Variants of a minibinder against an NlpC/P60 domain-containing protein

Target, an NlpC/P60 domain-containing protein: MTAIGNRVVAIAGQWIDTPYRHQGSTKGVGCDCLGLVRGIWREIYGAEPEMVAPYAADWAERGGQERLLEAAGRHCAVVTGLAAALPGDLLVFRFRPQFAAKHAGILVGADAFIHAYEQAAVIRSALVPAWRRRIAGIYRFPEIS

Starting binder: PEFPDELFEGLTPAQRAVGEEILRILVAQGAEPDYPPLPQSEDELRRLLRAVRRMAAAERAAQ

Backbone model:
Amino acid sequence: MTAIGNRVVAIAGQWIDTPYRHQGSTKGVGCDCLGLVRGIWREIYGAEPEMVAPYAADWAERGGQERLLEAAGRHCAVVTGLAAALPGDLLVFRFRPQFAAKHAGILVGADAFIHAYEQAAVIRSALVPAWRRRIAGIYRFPEIS
Amino acid sequence: PEFPDELFEGLTPAQRAVGEEILRILVAQGAEPDYPPLPQSEDELRRLLRAVRRMAAAERAAQ
């Protein structure tokens, strides 16, 4: 487990039970899946990458560009497969093959991750096969230099 | 009867009943039934059901 990964996991844990709120990014008040990631990024680095902002007009359009994967690849190191994944890594999911990947969560154990469950809250979920099959990318937060 | 069995993989019958209630509430709010897999522990399932009910109640009150 990396030093940055430990920080990501600790912060994600503090967001558990934050209510789901479309485009929200405020711990304990409301967030969506991207808002959780933005909140973690903000707490670690003091700013957000513009490419992760939830207000993009064409966010995750049908048949569209893989904007989340591209942004993650620009700002994070790519992790090749779950075997190389470590706690604190960003998991990006695609629910339907014809749509762009638009769901994200934080790996927090061998078989668990924290994410904002739509219309519910930030929860910890087991990384069961149904979730594993939907992983579209894995990324690592950059170390602070 | 309205949801694919794969959504409940690994759940006991009692847990499946809770999972079906969660999914019914989500679908009633306009969500697609092929949303993320359900939690597999009793505590996680109960927490999710409470969160989904709370959100649904808040939306009704805002009408």
């Amino acid at each position: 487990m990396t030093a940055i990964g430990n920080r990501v996991v600790a912060i994600a844990g503090q967001w558990i039970d934050t209510p789901y709120r479309h485009q929200g990014s405020t711990k304990g008040v409301g967030c969506d899946c991207l808002g959780l990631v933005r909140g973690i990024w903000r707490e670690i680095y003091g700013a957000e990458p513009e490419m992760v902002a939830p207000y993009a007009a064409d966010w995750a359009e049908r048949g569209g560009q893989e904007r989340l994967l591209e942004a993650a690849g620009r700002h994070c190191a790519v992790v090749t497969g779950l075997a190389a994944a470590l706690p604190g890594d960003l998991l990006v999911f695609r629910f339907r093959p014809q749509f762009a990947a638009k769901h994200a969560g934080i790996l927090v154990g061998a078989d668990a991750f924290i994410h904002a469950y739509e219309q519910a809250a930030v929860i910890r979920s087991a990384l069961v096969p149904a979730w594993r099959r939907r992983i579209a990318g894995i990324y690592r937060f950059p170390e602070i230099s | 009867p309205e949801f694919p069995d794969e959504l409940f993989e690994g759940l006991t019958p009692a847990q499946r009943a809770v999972g079906e209630e969660i999914l019914r509430i989500l679908v009633a709010q306009g969500a697609e039934p092929d949303y993320p897999p359900l939690p597999q522990s009793e505590d996680e399932l109960r927490r999710l059901l409470r969160a989904v009910r709370r959100m649904a109640a808040a939306e009704r009150a805002a009408q």

All structures and effects on binding described here were computed rather than measured.

1. Changing E to R at position 44, in the binder's second helix, was predicted to weaken binding. The glutamate had formed a salt bridge with target R124, whereas the mutant could not be placed reliably on the target. Replacing an ion pair with like charges was a plausible cause. The starting design remained the reference.

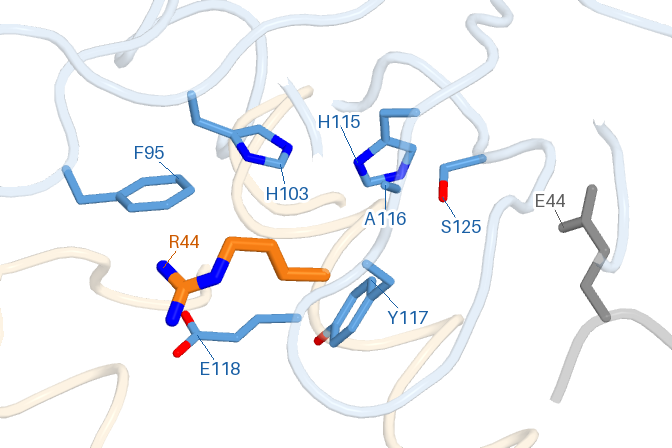
E to R at position 44, laid onto the earlier pose near target F95, Y117 and S125, with the old side chain gray, the new one orange and target residues blue. In every panel, a dashed line is a polar contact in that particular model; the text goes by what most predictions agree on, which may be fewer bonds.

2. With P to I at position 37, the binder was predicted to bind far more tightly. The loop proline had rested against target A130 and W131. Isoleucine kept both, reached target F95 and R134, and took over a backbone hydrogen bond to target Y117 from binder P36, which also lost its packing on F95 and W131. Binder E44 gained a hydrogen bond to the backbone of target A126. Better coverage of a largely nonpolar patch may have helped, and this mutant became the reference.

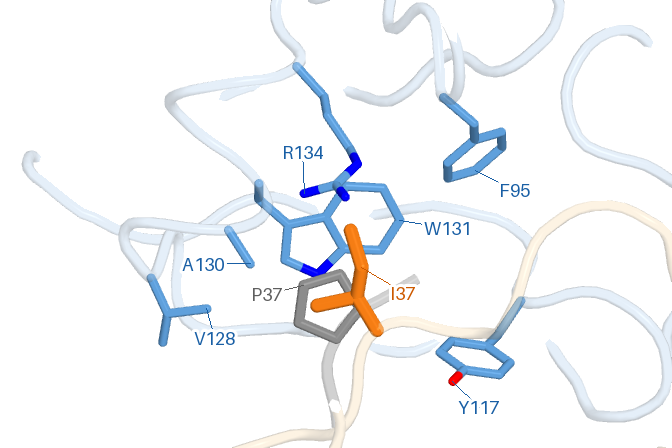
P to I at position 37, with target F95, Y117, A130, W131 and R134.

3. The pair Y to D at position 35 and P to H at position 36 was computed to be highly favorable. The tyrosine had lacked a stable partner, but aspartate lay against target F95 and formed salt bridges with target R96 and K102. Histidine packed against target Y117 and E118, where proline had only grazed Y117, and binder E9 gained a salt bridge with target R133. Charge complementarity probably contributed, although neither change was tested alone. Both were carried forward.

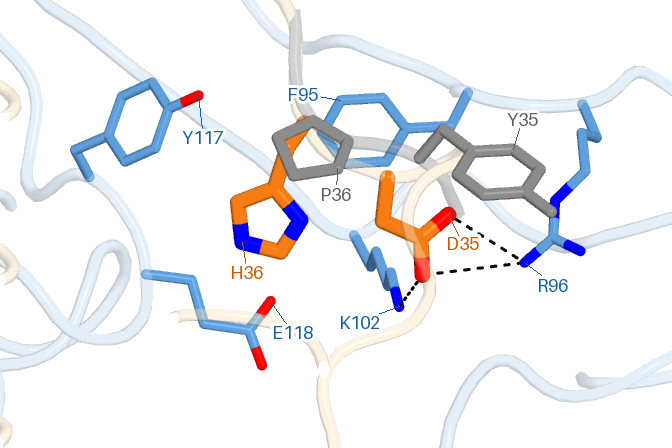
Y to D at position 35 and P to H at position 36, with the old binder laid onto the new pose beside target F95, R96, K102, Y117 and E118.

4. Q to F at position 29, in the first helix, was predicted to impair binding. Glutamine had only brushed target Q119, and the mutant formed a backbone hydrogen bond to it. That added contact did not explain the loss, and glutamine was retained.

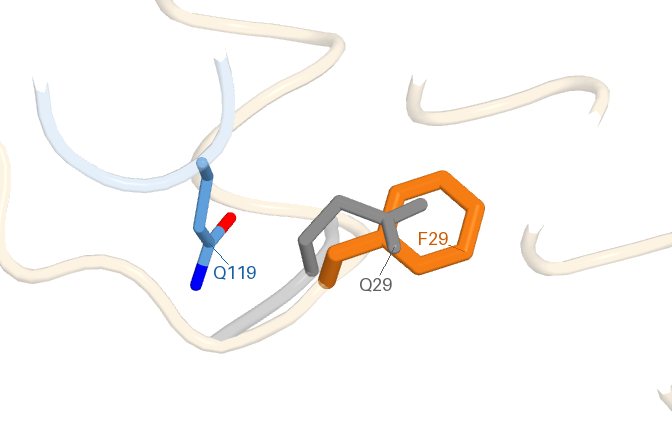
Q to F at position 29, beside target Q119.

5. Combining L to H at position 26 with L to I at position 38 was predicted to be severely damaging. Histidine kept the contact with target Q119 and added target Y117, while position 38 lost its faint contacts with target Y117 and V128. Binder E9 also parted from target R133, and binder Q40 from V128. These losses suggested a wider disturbance, attributable to neither change alone, and the reference stood.

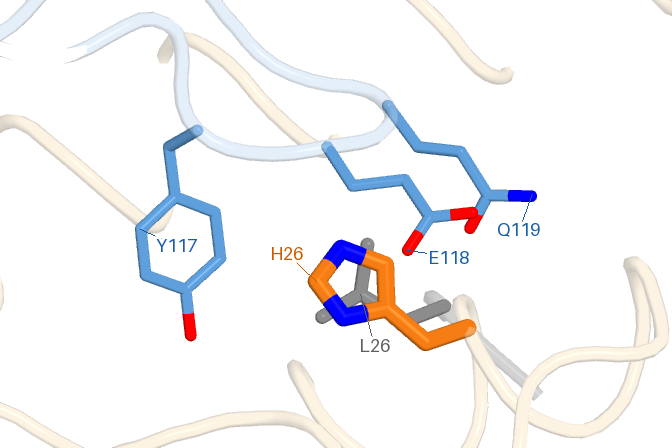
L to H at position 26, with target Y117, E118 and Q119.

6. A mutant carrying A to Y at position 31 and I to L at position 37 was predicted to bind much more weakly. Alanine had made no lasting contact, whereas tyrosine lay against target E118 and Q119 and hydrogen-bonded to the latter. Leucine preserved the isoleucine's contacts except that with target F95. New hydrogen bonds from binder H36 to E118 and binder E59 to Q119 did not rescue the pair. Bulk at position 31 or altered branching at 37 may have been responsible, and neither change was kept.

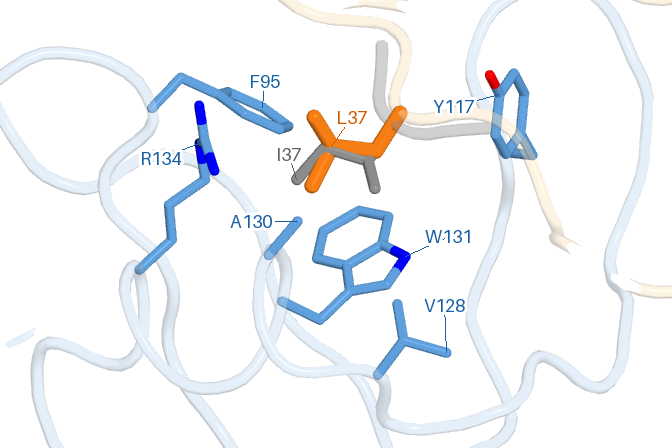
I to L at position 37, with target F95, A130, W131 and R134.

7. Together, E to D at position 32 and M to Y at position 55 were predicted to strengthen binding. The shorter acid turned a marginal contact with target R96 into a salt bridge. Tyrosine gave up methionine's contact with target P19 but stayed against target Y20, Q119 and A120, and binder L26 gained a backbone hydrogen bond to Q119. The benefit could have come from the ion pair, aromatic packing or both. This mutant became the reference.

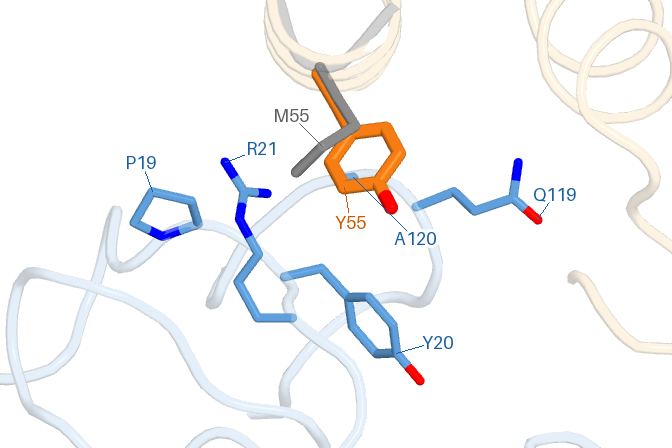
M to Y at position 55, with target P19, Y20, Q119 and A120.

8. The reversion I to P at position 37 was predicted to be tolerated, with essentially no change in binding. Proline kept target A130, W131 and the backbone hydrogen bond to target Y117, and traded target R134 for F95. Binder H36 gained a backbone hydrogen bond to Y117, and the one to target Q119 passed from binder L26 to Q29. Isoleucine's earlier advantage thus seemed to depend on the surrounding sequence, which had since changed. The reference kept isoleucine.

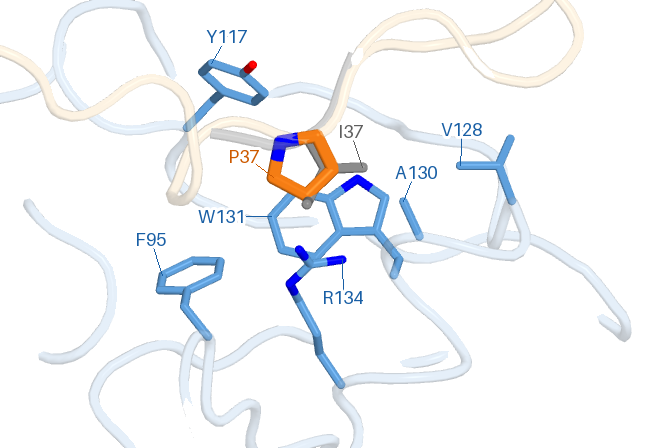
I to P at position 37, with target F95, Y117, A130, W131 and R134.

9. D to Q at position 34 was computed to be about neutral. Glutamine still lay against target R96 but lacked the salt bridge, while binder E59 gained one with target R21. Since binder D32 and D35 also paired with R96, this charge was perhaps dispensable. The reference was unchanged.

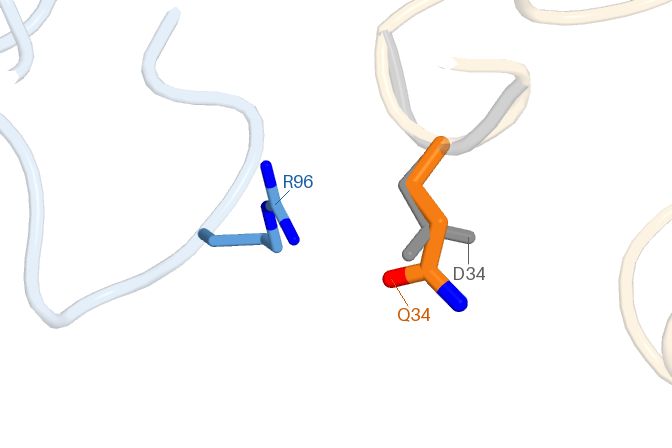
D to Q at position 34, beside target R96.

10. Weaker binding was predicted for E to Y at position 9 combined with Y to L at position 55. The new tyrosine found no steady partner to replace the salt bridge with target R133. Leucine held target Q119 and A120 but no longer reached target Y20. Binder A51 settled against A120, and binder L26 lost its hydrogen bond to Q119. Either the missing charge or the missing ring could have mattered, and both changes were dropped.

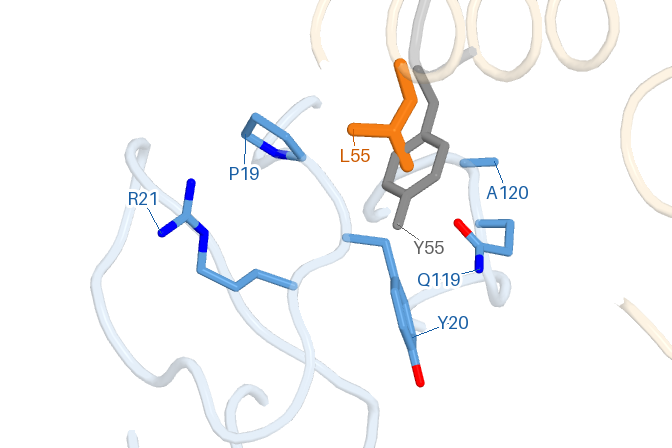
Y to L at position 55, with target Y20, Q119 and A120.

11. The single change A to L at position 31 was computed to be strongly unfavorable. Alanine had scarcely met target Q119, whereas leucine packed against both it and target E118. Binder Y55 gained a hydrogen bond to Q119 as binder L26 lost its own. As with tyrosine in mutant 6, a larger residue added contact without benefit, suggesting that this loop position needed to stay small. Alanine was retained.

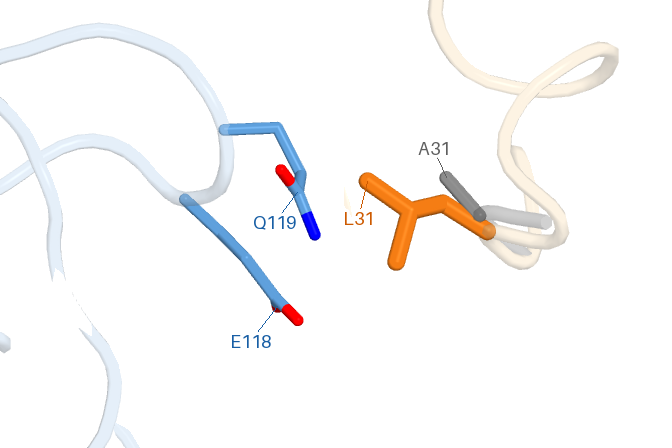
A to L at position 31, beside target E118 and Q119.

12. E to R at position 44, now with E to A at position 59, was predicted to impair binding severely. In the reference, binder E44 hydrogen-bonded to the backbone of target A126, while binder E59 had no persistent contact. The mutant had no dependable placement and was set aside. Mutant 1 pointed to arginine as the likelier cause, without excluding an effect of alanine.

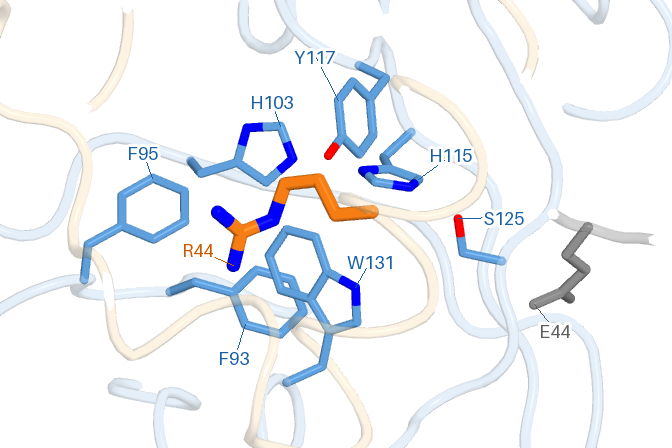
E to R at position 44, laid onto the earlier pose near target F95, Y117, S125 and W131.

13. Pairing E to D at position 9 with E to I at position 44 was predicted to weaken binding greatly. The glutamates had engaged target R133 and the backbone of target A126, respectively, but the mutant's binding geometry was too uncertain to assign contacts. An isoleucine side chain could offer no hydrogen bond, and aspartate may have been too short for the salt bridge. Both glutamates stayed.

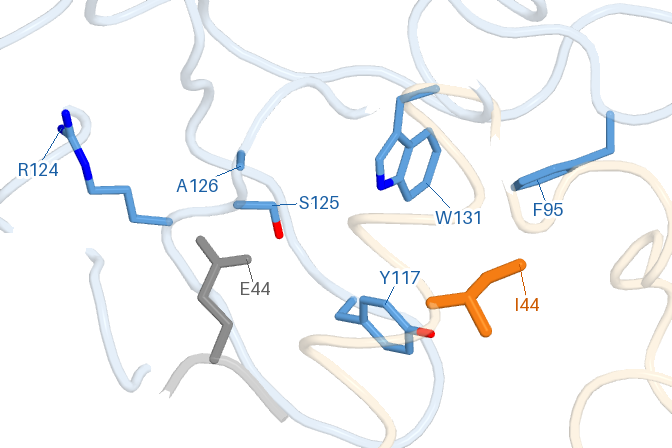
E to I at position 44, laid onto the earlier pose near target R124, S125 and A126.

14. H to R at position 36 and L to K at position 48 were jointly predicted to be very damaging. Arginine kept the packing against target Y117 and E118 and added a salt bridge to E118, while lysine, like leucine, touched Y117. Binder D34 lost its packing against target R96, although binder Q29 and E44 gained contacts. Placing a charge where leucine had covered an aromatic ring may have outweighed the new ion pair, but the changes were not separated. Neither was adopted.

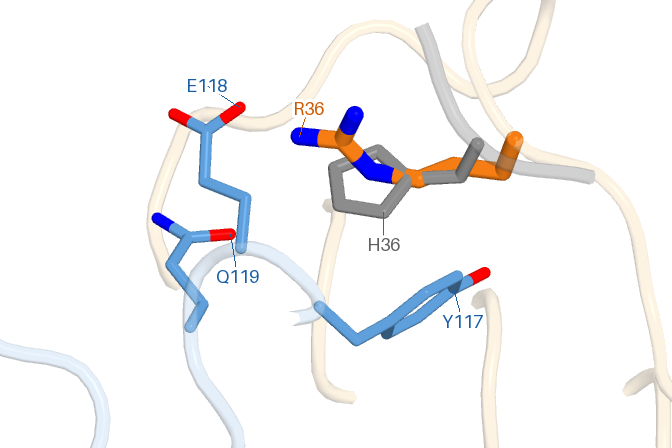
H to R at position 36, with target Y117, E118 and Q119.

15. With I to W at position 37 and Y to H at position 55, the binder was predicted to bind far more weakly. Tryptophan kept the isoleucine's contacts and added target F95. Histidine kept the tyrosine's and hydrogen-bonded to the backbones of target Y20 and Q119, while binder Q29 replaced L26 as a hydrogen-bond partner of Q119. The contacts offered no clear explanation, and the reference stood.

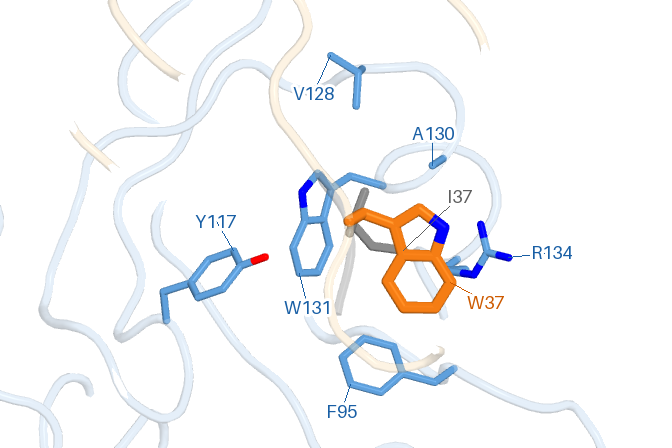
I to W at position 37, with target F95, A130, W131 and R134.

16. The combination of L to E at position 26 and Y to T at position 55 was computed to be unfavorable. Leucine had packed against target Q119 and made a backbone hydrogen bond to it, but glutamate only skimmed that region. Threonine hydrogen-bonded to the backbone of target A120 yet lost target Y20, as leucine had in mutant 10. New contacts from binder Q29, H36 and A51 apparently failed to offset the lost packing, and neither change was kept.

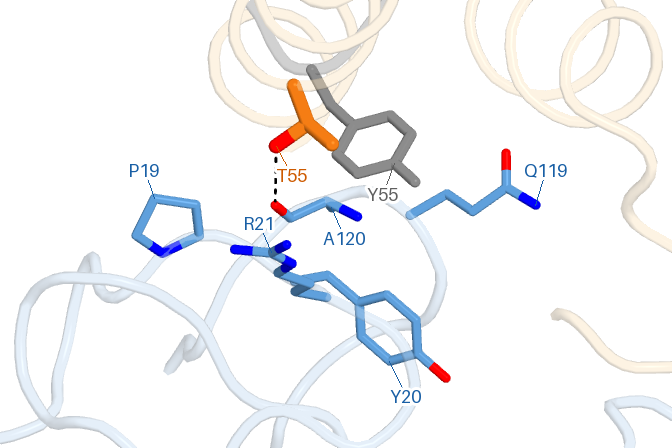
Y to T at position 55, with target Y20, Q119 and A120.

17. Much weaker binding was predicted for D to N at position 32 together with I to E at position 37. Asparagine lost the salt bridge with target R96. Glutamate retained target Y117, A130 and W131 and formed an ion pair with target R134, but binder E9, L26 and D34 each lost an interaction. Neutralizing position 32 and bringing a charge against nonpolar residues were both plausible costs. The reference was retained.

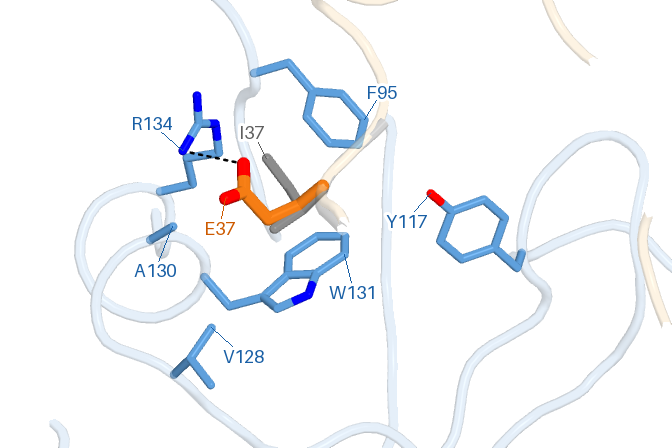
I to E at position 37, with target Y117, A130, W131 and R134.

The best design overall was mutant 7, which had a confidently modelled interface and was predicted to bind far more tightly than the start. It carried E to D at position 32, Y to D at 35, P to H at 36, P to I at 37 and M to Y at 55.

Final binder: PEFPDELFEGLTPAQRAVGEEILRILVAQGADPDDHILPQSEDELRRLLRAVRRYAAAERAAQ

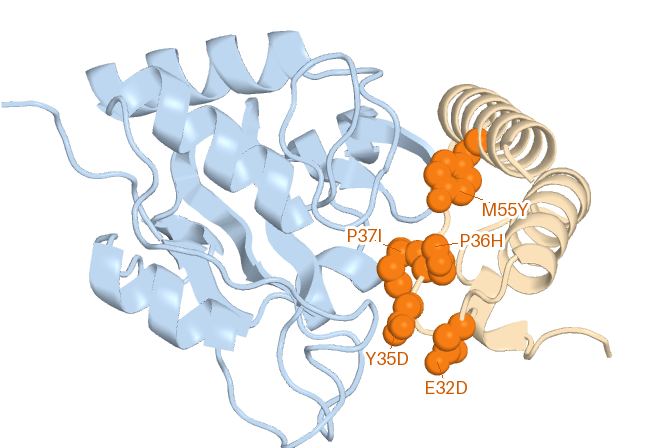
The final complex, with the target pale blue, the binder pale orange and side chains that differ from the start as orange spheres.

For this target, the predictions favored an acidic binder loop, with D32 and D35 facing target R96 and D35 also reaching target K102; the charge at binder position 34 appeared optional. Binder H36 covered target Y117 and E118, and position 37 suited a compact nonpolar residue against target A130 and W131, either isoleucine or, in the final sequence, proline. The favored binder also kept E44 by the backbone of target A126. Evidence from paired changes alone supported binder E9 at target R133, binder L26 at target Q119, binder L48 at target Y117 and binder Y55 at target Y20.

The predictions disfavored arginine at binder position 44, bulk at 31 and phenylalanine at 29. Leucine, tryptophan or glutamate at 37 and positive charges at 36 and 48 also fared poorly, though only in combinations. Added contacts alone were an unreliable guide to predicted binding.